The starting design is a 63-residue minibinder that lays its first helix, a loop and its third helix against an arginine-rich face of the target, an archaeal MJ1316 RNA cyclic group end recognition domain-containing protein. All structures and binding changes described here are computed, and none has been checked by experiment.

Target sequence, possibly a single domain of the protein: MARSAREVLNALRWRNGFGLARAEIWVSDRTRPGAMRVVPGAEVTELGRRYFSTAHARIPYYKILRILYAAEVLFERKTPGR

Starting design: EAHFSRKELIEFIKEYLEEIEELYEDYVENGGDASFLKGLDLSPEERAELEAAFELIHEEENQ

Acidic side chains on the binder's first helix pair with target Arg6, Arg50 and Arg77, while those on the third helix meet target Arg30 and Lys63. The binder loop holding Leu40, Asp41 and Leu42 follows the target strand from Ala57 to Pro60. All three segments converge on target Tyr62.

The first variant, Glu46Arg, changes a third-helix glutamate that hydrogen-bonds to target Ser28, lies against Arg30 and forms a salt bridge with Lys63. Predicted affinity goes down. The variant cannot be placed reliably on the target, so its contacts are unknown, but a positive charge beside arginine and lysine would probably be repelled.

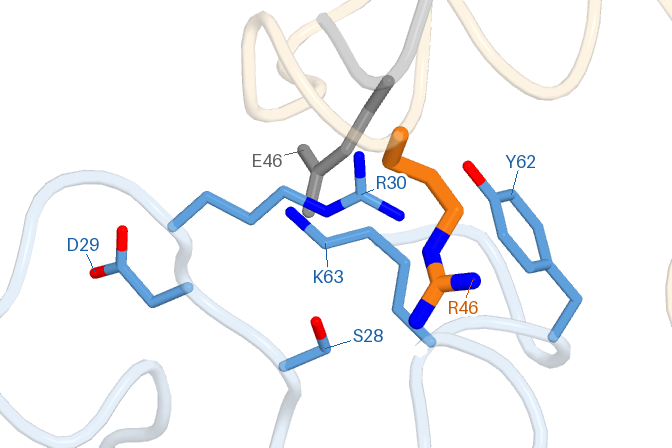
Glu46Arg, overlaid on the earlier design's pose near target Ser28, Arg30 and Lys63, with the old side chain gray, the new one orange and target residues blue. These views use one predicted model apiece and draw its polar contacts as dashes; the text follows the consensus of the predictions, so the two can differ.

Leu40Asp replaces a loop leucine that rests on target Tyr51 and Pro60. Here the prediction is weaker binding. No dependable bound structure emerges. These rings offer a largely nonpolar surface, where a carboxylate would probably shed water with little in return.

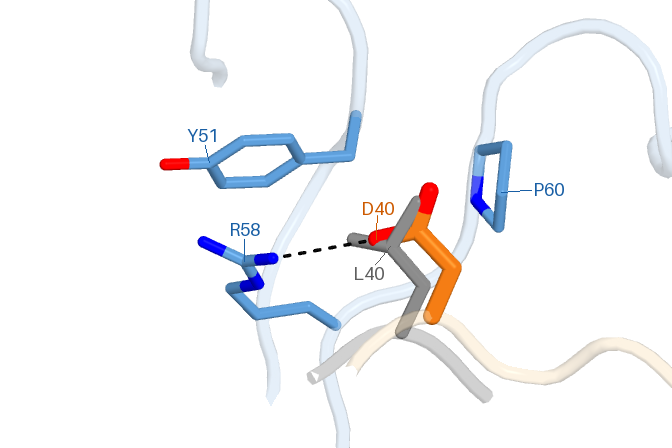
Leu40Asp beside target Tyr51, Arg58 and Pro60.

In the first helix, Phe12Met exchanges a ring that touches target Tyr62 for a flexible chain. When modelled, it appears to leave binding unaffected, and it is not adopted. Met12 makes no lasting contact with the target, while binder Glu22 gains a salt bridge to target Arg50. The ring's contact may be minor, or the new pairing may offset its loss.

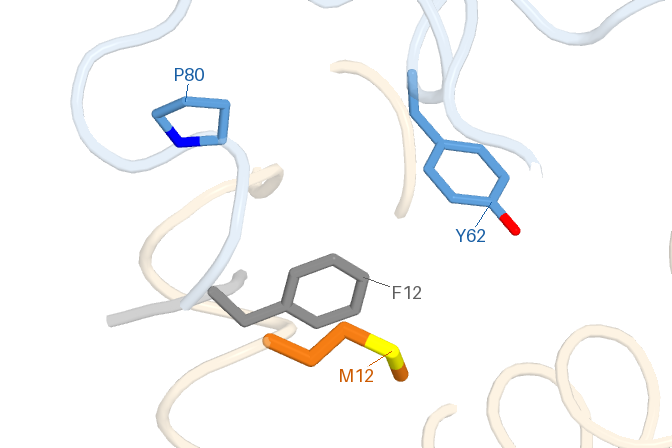
Phe12Met near target Tyr62 and Pro80.

Leu42Phe enlarges a loop residue seated against target Pro60 and Tyr62. With it in place, the binder is expected to bind less well. Its position on the target becomes uncertain, and a reasonable inference is that the space suits a branched leucine better than a broad, rigid ring.

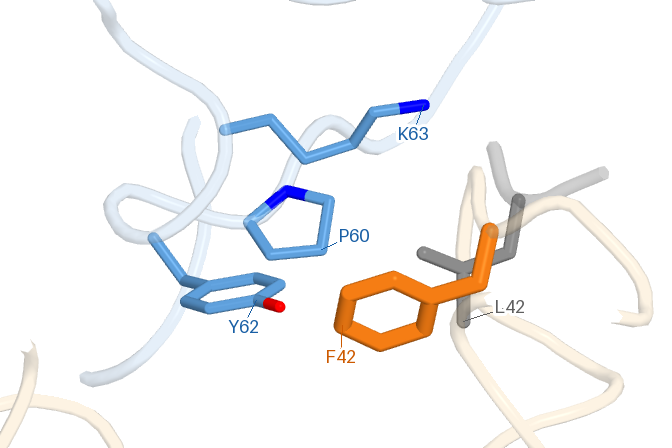
Leu42Phe with target Pro60, Tyr62 and Lys63.

Asp26Glu adds a methylene group to a first-helix residue that lies against target Arg50 and pairs with its charge. Computed binding rises, making this the best design so far. Glu26 keeps those interactions, binder Glu29 gains a salt bridge to the same arginine, and binder Leu40 now touches target Arg58. Binder Glu22 and Leu23 lose their contacts with target Arg6 and Arg50, respectively. The larger side chain may let the helix settle more favorably around that Arg50.

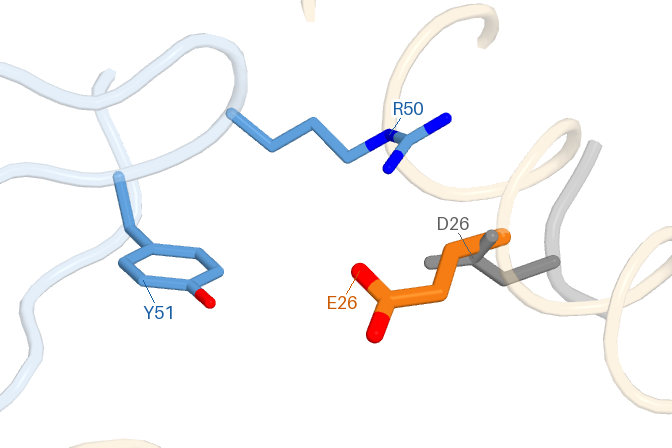
Asp26Glu beside target Arg50 and Tyr51.

With Glu26 carried forward, Leu40Phe puts a ring where leucine touches target Tyr51, Arg58 and Pro60. The substitution is predicted to impair binding. Phe40 meets the same residues, while binder Asp41 loses contact with target Ile59 and binder Glu22 regains its salt bridge to target Arg6. The ring may nudge the loop, although the contacts do not clearly explain the result.

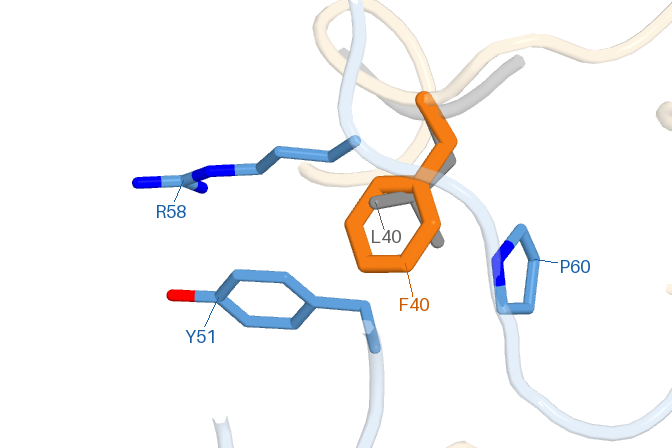
Leu40Phe with target Tyr51, Arg58 and Pro60.

Glu26Leu removes the charge from the side chain that lies along target Arg50 and forms a salt bridge with it. Predicted affinity is about level, so Glu26 stays. Leu26 still rests on the arginine. Binder Ile20 gains contact with target Tyr62, and binder Glu22 with target Arg6 and Arg50, while binder Leu40 leaves target Arg58. Since leucine does as well as glutamate, packing may matter more here than charge.

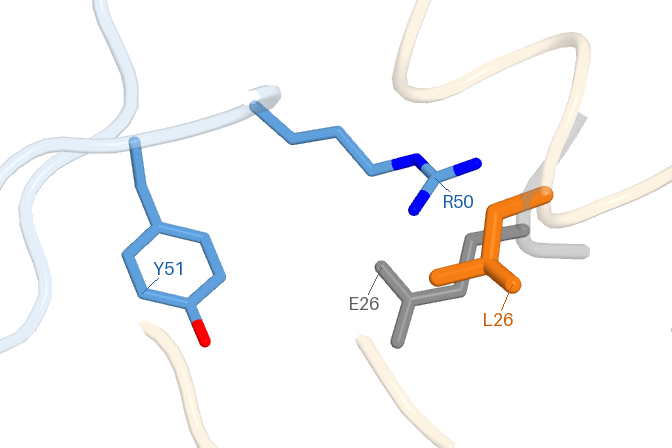
Glu26Leu beside target Arg50 and Tyr51.

Asp41Glu lengthens a loop residue that forms a salt bridge with target Arg37, touches Ala57 and Ile59, and hydrogen-bonds through its backbone to target Arg58 and Lys63. The prediction is essentially unchanged binding, and Asp41 is retained. Glu41 reproduces all these contacts, though binder Glu49 loses its salt bridges to target Arg30 and Arg82. Either acid seems able to serve this site.

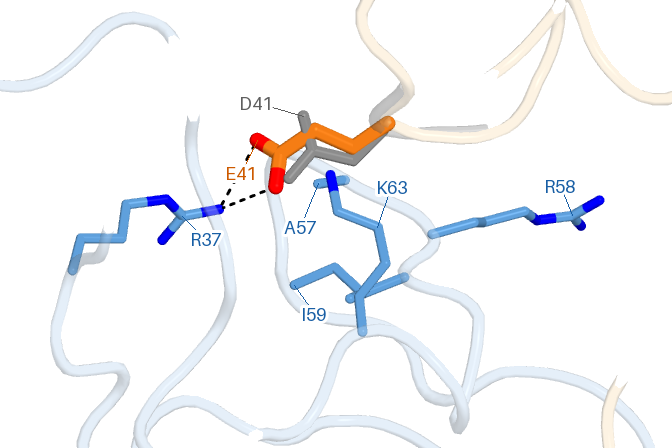
Asp41Glu among target Arg37, Ala57, Arg58, Ile59 and Lys63.

Tyr16Asn places a small amide in the first helix, where tyrosine leans on target Tyr62 and Arg77. In the model, binding appears unaffected, and the best design so far stands. Asn16 still touches target Tyr62 and now hydrogen-bonds to Arg77, which may compensate for the missing ring.

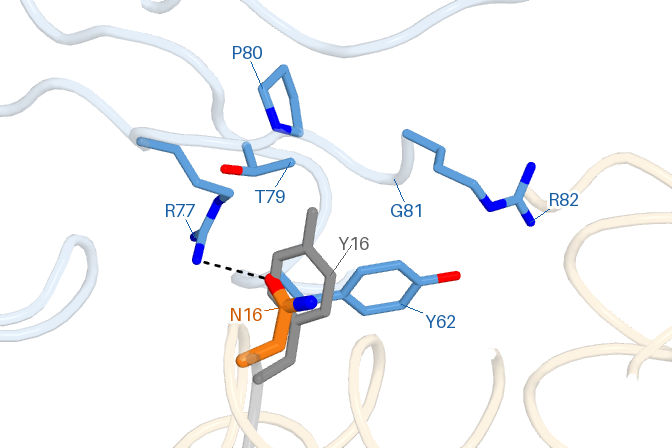
Tyr16Asn near target Tyr62, Arg77 and the stretch from Thr79 to Arg82.

Asp41Val puts a branched, nonpolar residue in place of the acid that pairs with target Arg37 and lies along the target strand. This variant is expected to bind worse. Val41 touches target Ala57, Arg58 and Ile59 and keeps the backbone hydrogen bond with Arg58, but the links to Arg37 and Lys63 disappear. Given that glutamate is tolerated, the lost polar interactions are the likely cost.

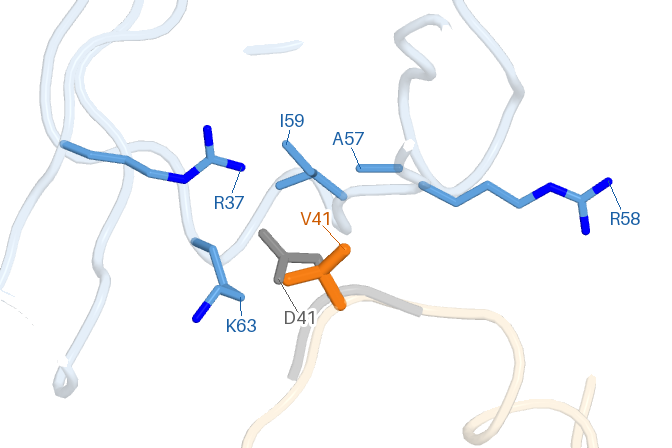
Asp41Val among target Arg37, Ala57, Arg58, Ile59 and Lys63.

Leu42Trp introduces an indole where the loop leucine meets target Pro60 and Tyr62. Computed binding drops steeply. No trustworthy bound arrangement is found. Together with the phenylalanine result, this suggests a tight space in which a larger ring carries a larger penalty.

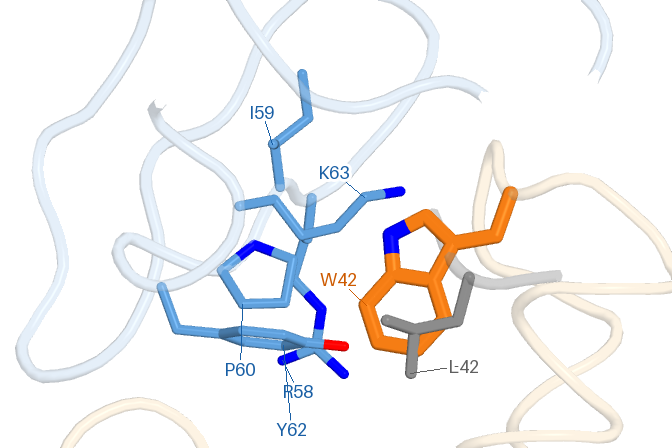
Leu42Trp with target Arg58, Ile59, Pro60, Tyr62 and Lys63.

Glu49Gln neutralizes a third-helix residue that forms salt bridges with target Arg30 and Arg82. The substitution has no appreciable effect on predicted binding and is not kept. Gln49 has no persistent partner, and binder Glu45 also loses its salt bridge to target Arg30. These pairings seem to add little, as is common for salt bridges exposed to water.

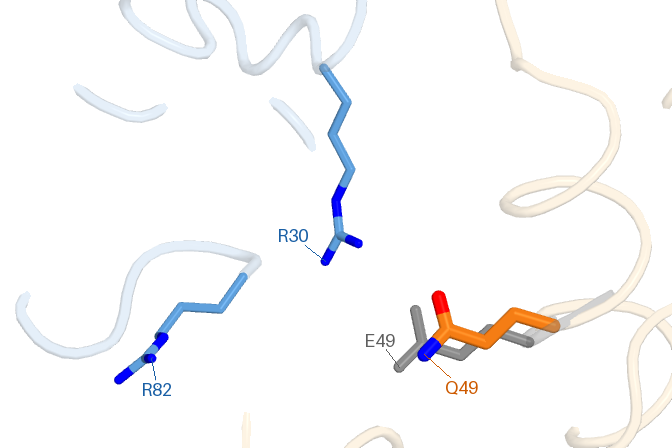
Glu49Gln near target Arg30 and Arg82.

Glu46Pro replaces the glutamate that, in the best design so far, pairs with target Arg30 and Lys63. Predicted affinity is sharply down. The model gives no reliable placement. Proline removes the charge and may also distort the third helix, and this variant cannot separate those effects.

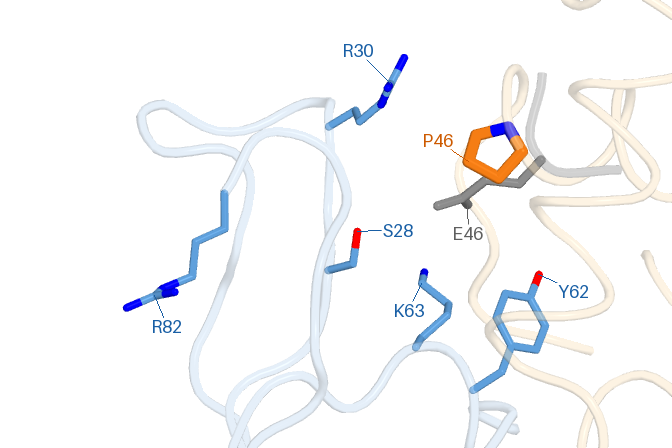
Glu46Pro with target Ser28, Arg30, Tyr62, Lys63 and Arg82.

Glu46Lys reverses the charge of the same partner of target Arg30 and Lys63. The prediction is much weaker binding. The new contacts cannot be established, but as with arginine, repulsion probably takes the place of attraction.

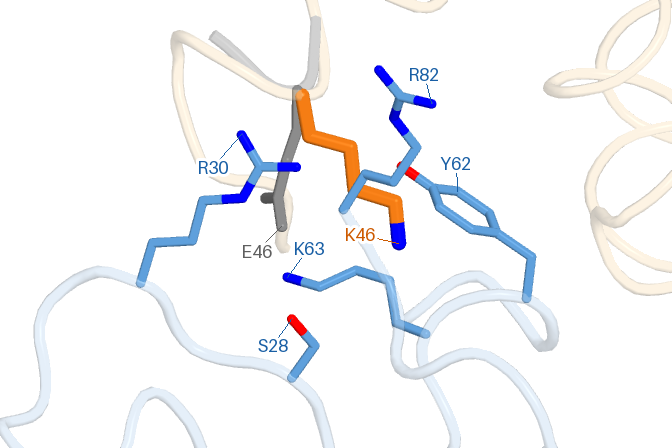
Glu46Lys, overlaid on the earlier design's pose near target Arg30 and Lys63.

Glu46Val offers target Arg30 and Lys63 a small nonpolar side chain in place of their acidic partner. As modelled, it greatly impairs binding. The bound geometry is again unresolved. Valine is a poor helix former, but the feature it shares with arginine, lysine and proline is the absence of negative charge, which is the simplest explanation for all four results.

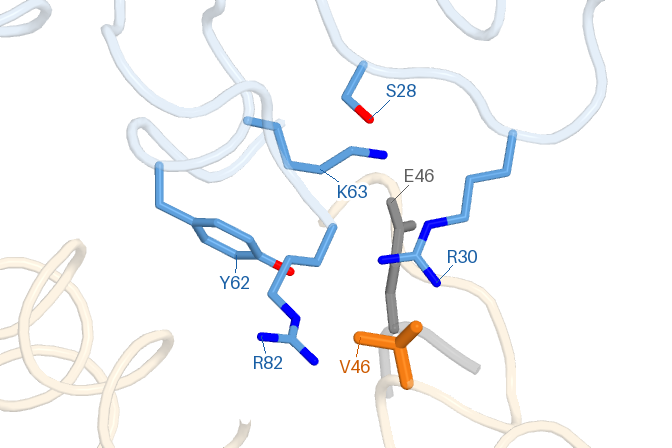
Glu46Val, overlaid on the earlier design's pose near target Arg30 and Lys63.

Tyr16Asn + Glu26Leu + Leu40Phe changes three binder positions together. Beforehand, Tyr16 touches target Tyr62 and Arg77, Glu26 pairs with target Arg50, and Leu40 rests on target Tyr51, Arg58 and Pro60. With the combination in place, the binder is expected to bind better, and this becomes the best design so far.

Each new residue keeps its predecessor's neighbors, with Asn16 adding a hydrogen bond to target Arg77 and Leu26 giving up the salt bridge. Binder Gly39 gains a backbone hydrogen bond with target Arg58, binder Glu22 switches from target Arg49 to Arg6, and binder Leu42 loses touch with target Tyr62. Singly, two of these substitutions are neutral and Leu40Phe is unfavorable, so none can take the credit. Together they may allow a different seating of the loop against the strand.

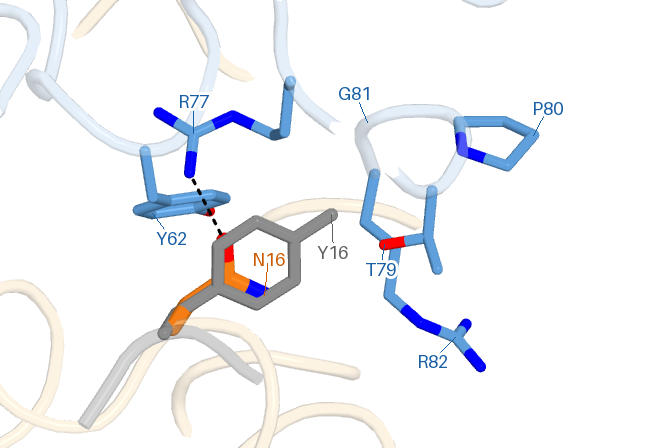
Tyr16Asn in the combined variant, near target Tyr62, Arg77 and Thr79 to Arg82.

With all three carried forward, Leu23Glu puts a charge on a first-helix position that now touches target Tyr62. Computed binding falls by a wide margin. No convincing complex is obtained. Leucine probably helps cover the tyrosine ring, and may support the binder's own fold, roles that a carboxylate fills poorly.

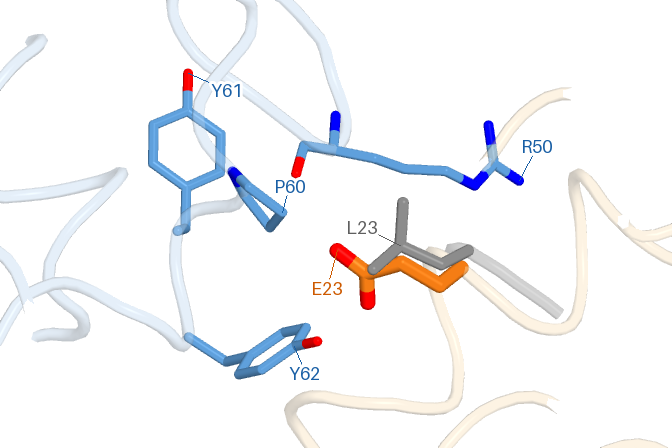
Leu23Glu with target Arg50, Pro60, Tyr61 and Tyr62.

Glu46Asp shortens the acid that forms salt bridges with target Arg30 and Lys63, and that also lies against that arginine and hydrogen-bonds to its backbone. The substitution is predicted to improve binding and is kept. Asp46 retains the salt bridges without the other contacts. Binder Glu45 now rests on target Arg30 and binder Glu22 regains target Arg49, while binder Gly39 and Asp41 lose their contacts with target Arg58 and Ile59, respectively. A shorter acid may supply the needed charge with less flexibility to give up on binding.

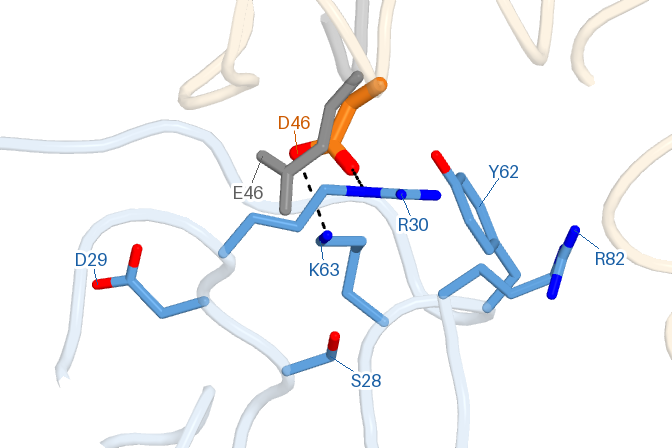
Glu46Asp with target Ser28, Arg30, Tyr62, Lys63 and Arg82.

The best design overall is Tyr16Asn + Asp26Leu + Leu40Phe + Glu46Asp relative to the starting design, and its predicted binding is far better.

Final design: EAHFSRKELIEFIKENLEEIEELYELYVENGGDASFLKGFDLSPEDRAELEAAFELIHEEENQ

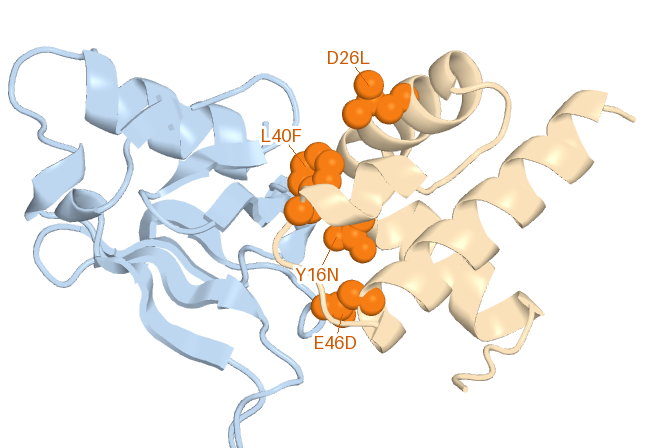
The final complex, with the target pale blue, the binder pale orange and the side chains that differ from the start as orange spheres.

Against this target, the predictions favor well-placed acids around a closely fitted nonpolar center. Binder position 46 needs a negative charge facing target Arg30 and Lys63, with aspartate preferred in the final setting. Position 41 favors either acid, pairing with target Arg37 while its backbone binds the target strand. Leucines at binder positions 23 and 42 suit the patch around target Tyr62 and Pro60.

Other binder positions allow more freedom. Position 40 favors a nonpolar side chain on target Tyr51 and Pro60, though phenylalanine appears in an improved design only alongside Asn16 and Leu26. Position 26 accepts glutamate or leucine against target Arg50, position 16 accepts tyrosine or asparagine, and positions 12 and 49 tolerate methionine and glutamine, respectively. The predictions argue against removing the acid at 41 or 46, placing an aromatic ring at 42, or putting an acid at 23 or 40, however positive the surrounding target surface is.